Target, a Tat pathway signal sequence domain protein from Paracoccaceae: MAVLSRLFALALLAASPATAQTDPVHLELNALHPRDGACQMVFVAQNDSGADLERLVLEAVLFDPDGRVAALTLLDMQDLPAGRMRVRSFEIAGLACDQVSRLLINGVSACEPEGPGCAQPLALESRVPVEVLQ

Starting design, a 74-residue minibinder: GLSMEEVEELLMEKLFEMKKEEGGMFTYTRAELKKIYSDFMKENGHDIDDDEELEEALNEFLLAIIEYLKEQRR

The predicted pose of the binder on its target:
Amino acid sequence: MAVLSRLFALALLAASPATAQTDPVHLELNALHPRDGACQMVFVAQNDSGADLERLVLEAVLFDPDGRVAALTLLDMQDLPAGRMRVRSFEIAGLACDQVSRLLINGVSACEPEGPGCAQPLALESRVPVEVLQ
Amino acid sequence: GLSMEEVEELLMEKLFEMKKEEGGMFTYTRAELKKIYSDFMKENGHDIDDDEELEEALNEFLLAIIEYLKEQRR
Repeated sequence: MAVLSRLFALALLAASPATAQTDPVHLELNALHPRDGACQMVFVAQNDSGADLERLVLEAVLFDPDGRVAALTLLDMQDLPAGRMRVRSFEIAGLACDQVSRLLINGVSACEPEGPGCAQPLALESRVPVEVLQ
Repeated sequence: GLSMEEVEELLMEKLFEMKKEEGGMFTYTRAELKKIYSDFMKENGHDIDDDEELEEALNEFLLAIIEYLKEQRR
């Protein structure tokens, strides 16, 4: 019974969980859907901060394949309750999806209430051939 | 008359004023910004009639806006 405990002592020093500190909001660009005369962007947001967000608005810049500004927009993520995942879609009229090469999160335009859910940098991911930056 | 740079500063202020009045919500494509920019510059004495020159001036203006907005958050 005492022999197994020696091997586990070394593992305990290496097995610290990732810090209990939660990440800020996770934001994934999940899809681009061509629409008649528009591009619909689909985001998946996950709030792992431990605090409810009543309002999150992100400032975004879209760049085209030539590196020119294709659009300036706000992304109203609305409410993001603690521990919840939300799918938010944004349609930009007059923009073709093939004109979107990179998406820059230029900043946070609104974040209410102030707290850990407002922390930057955001955790960013993309499932499409559009690079998401901050 | 105002210089091109001074007119661009006025346009930037105008765009931010519109942002405030709409509750901070806006969306602009490059085509929309091109029309706004070209019309405003012309109204203020800077008619940019060469399309290539207009596109270059617009892109520089937009990059300056993006940089300005980013620096306000410091």

The site is a largely hydrophobic stretch of the target's β-strands and adjoining loops. Binder residues 26 to 30 run along the target strand that spans Ala70 to Leu74, pairing with it through backbone hydrogen bonds. The binder's second helix touches target Leu72, and its third helix lies across target Val69, Val61 and Leu72, reaching Glu59 and Asn106 to Val108. All structures and binding outcomes here are predictions drawn from computer models of the interface, and none is measured.

## Round 1: Arg30→Trp

Binder Arg30, at the start of the second helix, lies against target Arg68, Val69 and Ala70 and hydrogen-bonds to the Val69 backbone. With tryptophan, predicted affinity is essentially unchanged, and the starting sequence remains the working design. Trp30 keeps the Arg68 contact and the backbone pairing with Ala70 but lets go of Val69, which suggests that the Val69 bond is dispensable.

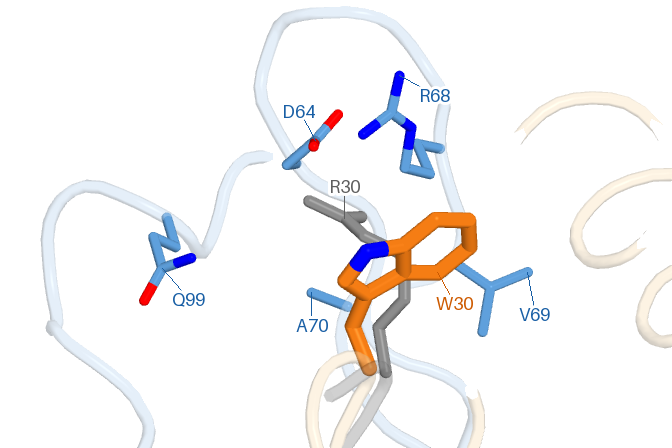
Arg30→Trp, with the old side chain in gray, the new one in orange, and target Asp64, Arg68, Val69, Ala70 and Gln99 in blue. Only one of the repeated predictions is pictured each time, with dashes for its possible hydrogen bonds; the text counts only contacts that most of the models share.

## Round 2: Arg30→Ile

Isoleucine replaces the same arginine beside target residues 68 to 70. Predicted affinity falls sharply, and the mutation is dropped. The complex cannot be modeled reliably, so no contacts explain the loss. A β-branched side chain may sit poorly where the binder's strand turns into a helix.

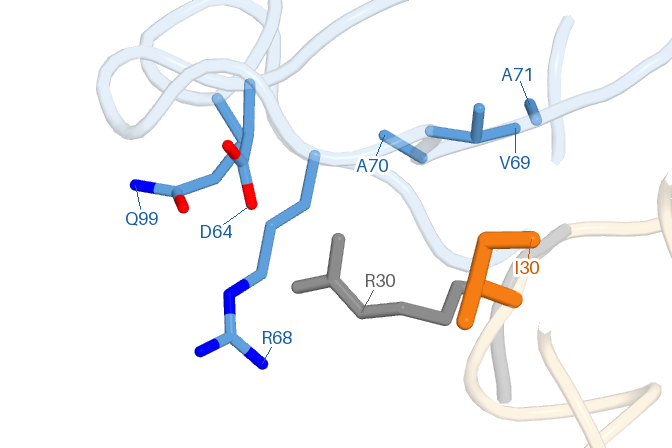
Arg30→Ile near target Asp64, Arg68, Val69, Ala70 and Ala71.

## Round 3: Ile66→Phe

Binder Ile66, in the third helix, rests on target Val61 and Leu72, and its backbone bonds to Asn106. Predicted affinity falls with phenylalanine, so isoleucine stays. The ring reaches target Glu59 and Ala60, but the Asn106 hydrogen bond disappears, and binder Leu69 and Arg73 lose their packing against target Glu59 and Gly107, respectively. The extra bulk probably unseats this end of the helix.

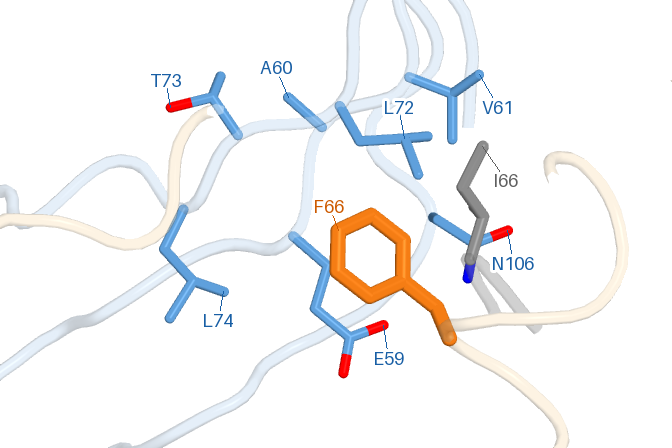
Ile66→Phe, with the old binder laid onto the new pose, near target Glu59, Ala60, Val61, Leu72 and Asn106.

## Round 4: Arg30→Glu

This mutation reverses the charge of the binder arginine that touches target Arg68, Val69 and Ala70. The result is a large fall in predicted affinity, and arginine is retained. Glu30 holds on to Ala70 alone. A carboxylate is plausibly repelled by nearby target Asp64.

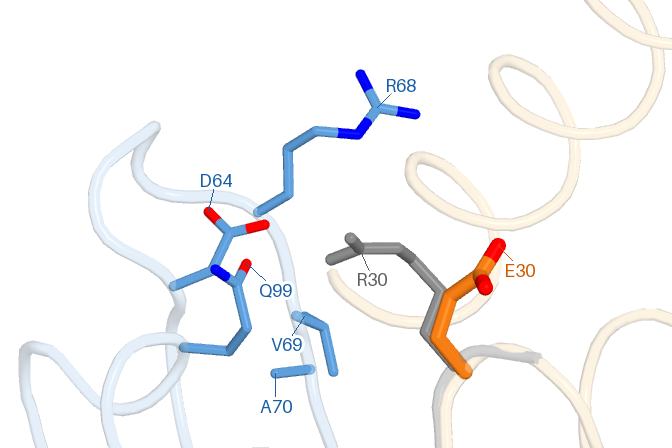
Arg30→Glu near target Asp64, Arg68, Val69 and Ala70.

## Round 5: Arg30→Thr

Small, polar threonine takes the place of the long arginine lying along target residues 68 to 70. Predicted affinity falls steeply, leaving the working design as it was. Thr30 hydrogen-bonds to the backbone of target Val69 and Ala70 but does not pack against Arg68 or Val69, and binder Thr27 loses target Ile92. Hydrogen bonds apparently cannot compensate for a short, β-branched shape, which threonine shares with isoleucine.

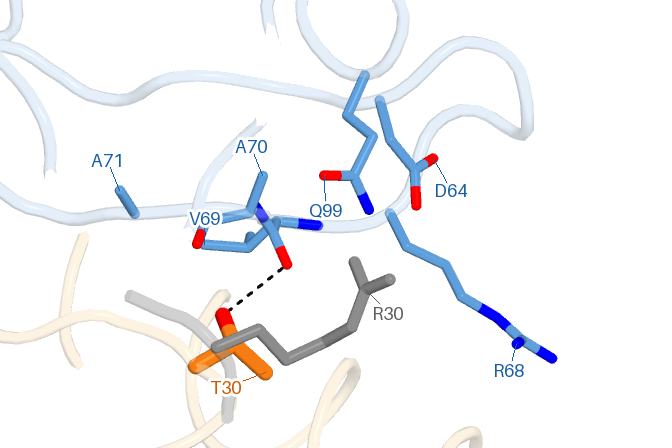
Arg30→Thr beside target Arg68, Val69, Ala70 and Ala71.

## Round 6: Leu69→Ser

Binder Leu69, in the third helix, presses against target Glu59. With serine there, predicted affinity rises, and the mutation enters the working design. Ser69 hydrogen-bonds to Glu59, while binder Asn59 loses contact with target Arg68. A hydroxyl is likely a better neighbor for a carboxylate than leucine, which shields it from water without offering a polar partner.

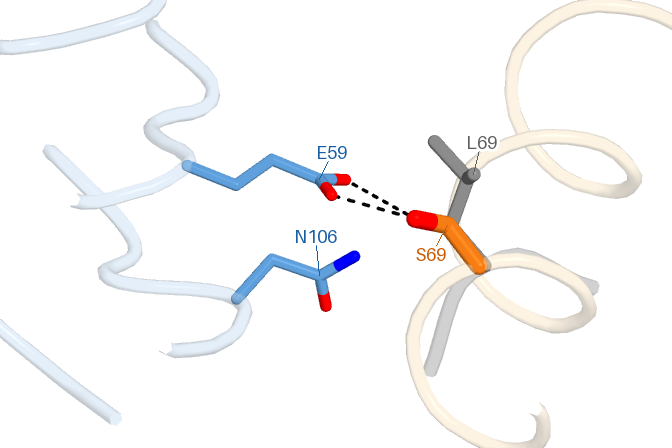
Leu69→Ser with target Glu59 and Asn106.

## Round 7: Phe26→Tyr

In the working design, loop residue Phe26 leans on target Leu74 and pairs with its backbone. Adding a hydroxyl leaves predicted affinity about level, so phenylalanine is kept. Tyr26 preserves those interactions and also touches target Leu72 and Thr73, whereas binder Lys19 loses contact with target Leu74. Either aromatic ring seems to serve.

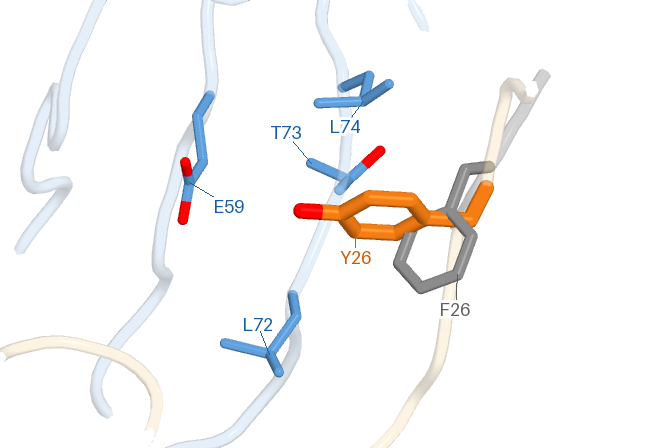
Phe26→Tyr with target Glu59, Leu72, Thr73 and Leu74.

## Round 8: Ile66→Ala

Alanine removes most of the binder side chain that covers target Val61 and Leu72. Predicted affinity falls, and the mutation is set aside. Ala66 keeps the backbone bond to target Asn106 but reaches neither hydrophobic residue, and binder Lys19 loses its salt bridge to target Glu59. Alanine probably underfills the space that phenylalanine overfills.

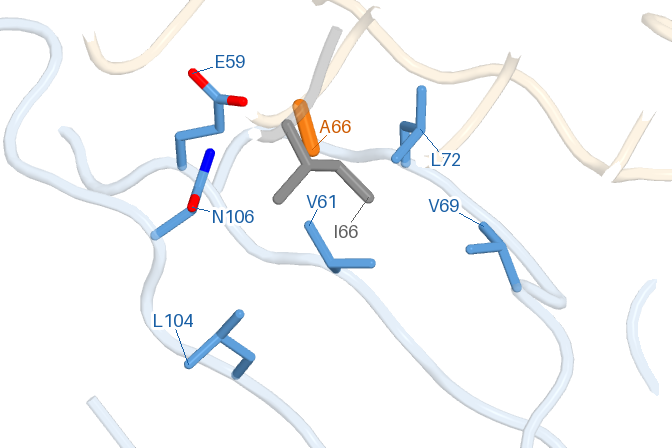
Ile66→Ala with target Val61, Val69, Leu72, Leu104 and Asn106.

## Round 9: Met41→Leu

Binder Met41 sits in the second helix and has no persistent contact with the target. Predicted affinity rises on changing it to leucine, which joins Ser69 in the working design. Leu41 makes no lasting contact either, so the interface does not explain the gain. Better packing within the binder is one possibility.

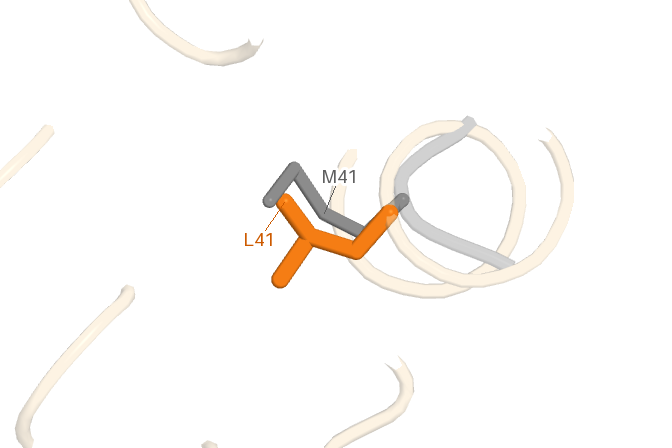
Met41→Leu, with no target residue close enough to be drawn.

## Round 10: Ile66→Met

Flexible, unbranched methionine replaces the binder isoleucine seated on target Val61 and Leu72. Predicted affinity falls, and Ile66 remains. Met66 retains Val61 and the Asn106 bond but trades target Leu72 for Phe63. Together with phenylalanine and alanine, this suggests that the position depends on isoleucine's shape as well as its hydrophobicity.

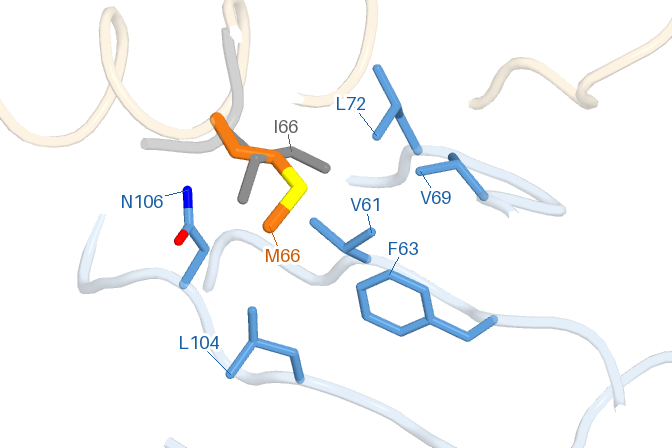
Ile66→Met with target Val61, Phe63, Leu72 and Asn106.

## Round 11: Leu33→Arg

Binder Leu33, in the second helix, meets target Leu72. Arginine brings a sharp fall in predicted affinity and is not adopted. It still touches Leu72, but the hydrogen bonds from binder Phe26 to target Leu74 and from binder Thr27 to target Thr73 are lost. Accommodating a long, charged side chain on this hydrophobic surface likely disturbs the neighboring strand pairing.

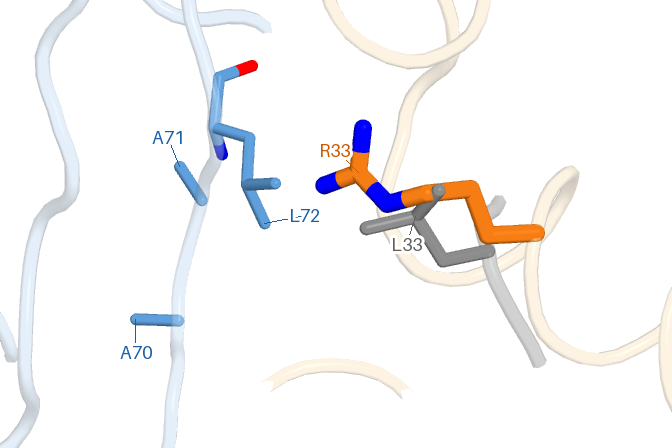
Leu33→Arg with target Ala70, Ala71 and Leu72.

## Round 12: Arg73→Trp

Near the binder's C-terminus, Arg73 forms a salt bridge with target Glu59 and touches Gly107. Tryptophan makes no appreciable difference to predicted affinity and is not carried forward. Its ring spreads over target Asn106, Gly107, Val108 and Ser109, and this broader packing may offset the missing salt bridge.

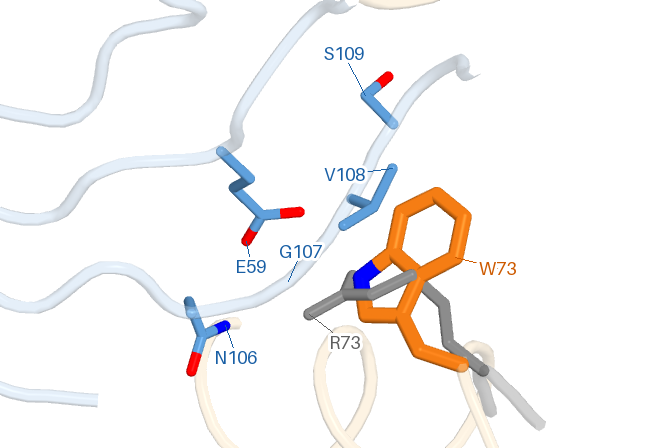
Arg73→Trp with target Glu59 and Asn106 to Ser109.

## Round 13: Arg73→His

Histidine replaces the same binder arginine at target Glu59 and Gly107. Predicted affinity holds steady, and the working design keeps arginine. His73 hydrogen-bonds to target Glu59 and the Val108 backbone while still touching Gly107. These bonds appear to be an adequate substitute for the charge pair.

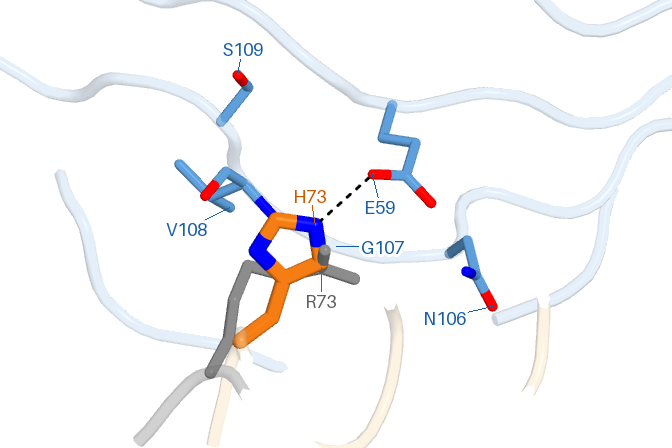
Arg73→His with target Glu59, Gly107 and Val108.

## Round 14: Tyr28→Ala

Tyr28, in the binder's strand, engages the target only by backbone pairing with Leu72. Predicted affinity falls when it becomes alanine, so tyrosine stays. That pairing survives, but binder Phe26 loses both its packing and its backbone bond with target Leu74, and binder Met25 moves onto target Glu59 and Leu72. The tyrosine ring probably helps hold the preceding loop in position.

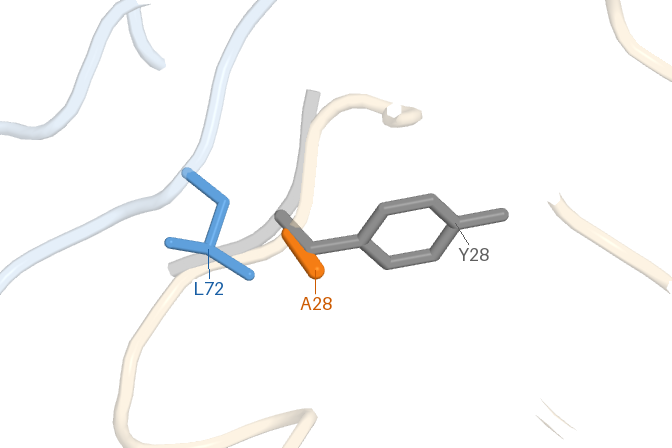
Tyr28→Ala beside target Leu72.

## Round 15: Leu33→Thr

The binder leucine that meets target Leu72 becomes the shorter, more polar threonine. Predicted affinity falls by a wide margin, and the mutation is discarded. Thr33 makes no stable target contact, and binder Ile66 also slips off Leu72. As the arginine result also implies, this position seems to need a nonpolar side chain with enough reach.

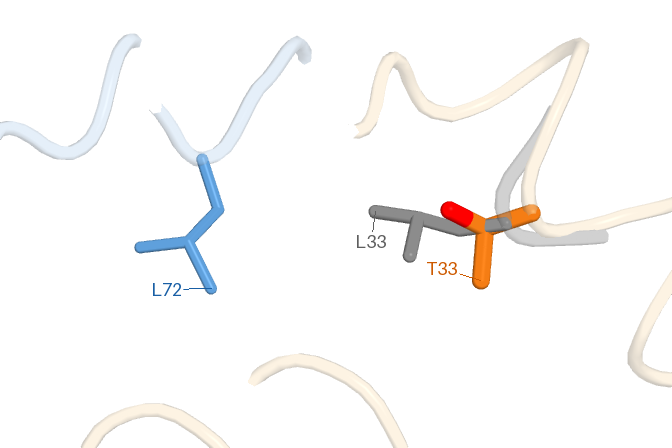
Leu33→Thr with target Leu72.

## Round 16: Ile65→Phe

Binder Ile65 lies in the third helix without consistently touching the target. Phenylalanine produces a rise in predicted affinity and is carried forward with Leu41 and Ser69. The ring reaches target Leu72, which binder Phe26, Leu33 and Ile66 also contact. It likely buries that leucine more completely.

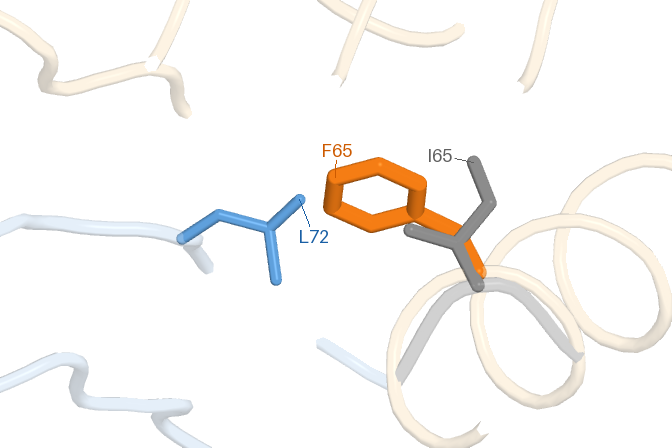
Ile65→Phe with target Leu72.

## Round 17: Arg73→His

Histidine is now tested in the working design containing Phe65, where Arg73 pairs with target Glu59, touches Gly107 and bonds to the Asn106 backbone. Predicted affinity again stays about the same, and arginine remains. His73 hydrogen-bonds to target Glu59 and the Val108 backbone and lies against Gly107 and Ser109. This edge of the site seems to accept several arrangements.

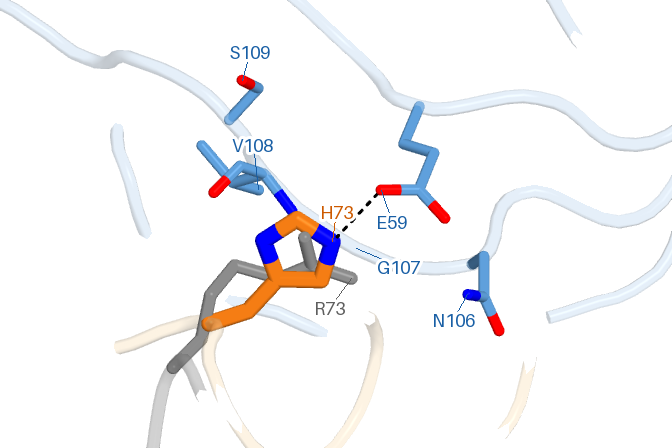
Arg73→His with target Glu59 and Asn106 to Ser109.

## Round 18: Arg30→Lys

Binder Arg30 now forms a salt bridge with target Asp64, alongside its contacts with Val69 and Ala70. With lysine, predicted affinity is effectively unchanged, so arginine is kept. Lys30 retains only the packing and backbone bond with Ala70. Glutamate made the same contacts in an earlier background and fared far worse, so contacts alone do not explain the difference. Across all variants, the position appears to accept long or large side chains that are neither acidic nor β-branched.

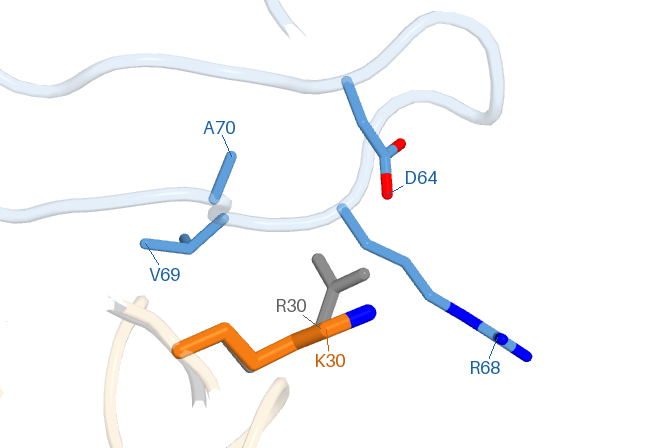
Arg30→Lys with target Asp64, Arg68, Val69 and Ala70.

## The resulting design

The best design overall is Met41→Leu + Ile65→Phe + Leu69→Ser, with a predicted affinity far above that of the start and a confidently modeled interface.

Final sequence: GLSMEEVEELLMEKLFEMKKEEGGMFTYTRAELKKIYSDFLKENGHDIDDDEELEEALNEFLLAFIEYSKEQRR

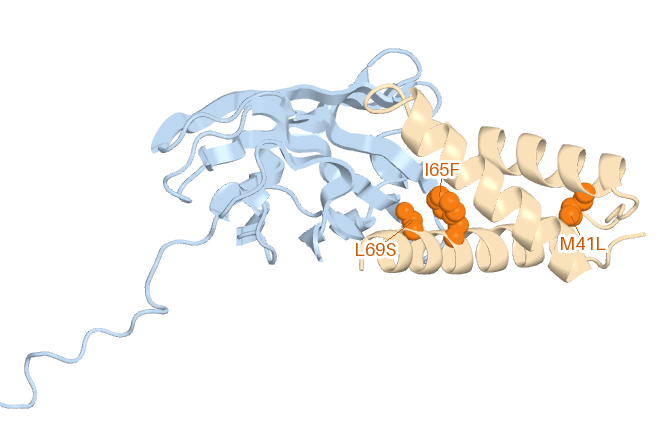
The whole final complex, with the target in pale blue, the binder in pale orange and the side chains that differ from the start as orange spheres.

## What the target wants from a binder

The predictions favor a binder that pairs its backbone with target Ala70, Leu72 and Leu74 and surrounds the Leu72 side chain with closely fitting hydrophobic residues. On this scaffold, that means leucine at 33, phenylalanine at 65, isoleucine at 66, and phenylalanine or tyrosine at 26. Binder Tyr28 and Leu41 are also favored, perhaps because their side chains support the binder's own structure.

Toward the edges of the site, the models prefer a small hydrogen-bond donor, serine, to leucine at binder position 69, opposite target Glu59. Binder position 73 does about equally well with arginine, histidine or tryptophan, and position 30 with arginine, lysine or tryptophan.

The largest predicted losses come from acidic or β-branched residues at binder position 30 and from charged or short polar residues at 33. The predictions also argue against removing the ring at 28 and against a smaller, bulkier or more flexible side chain at 66.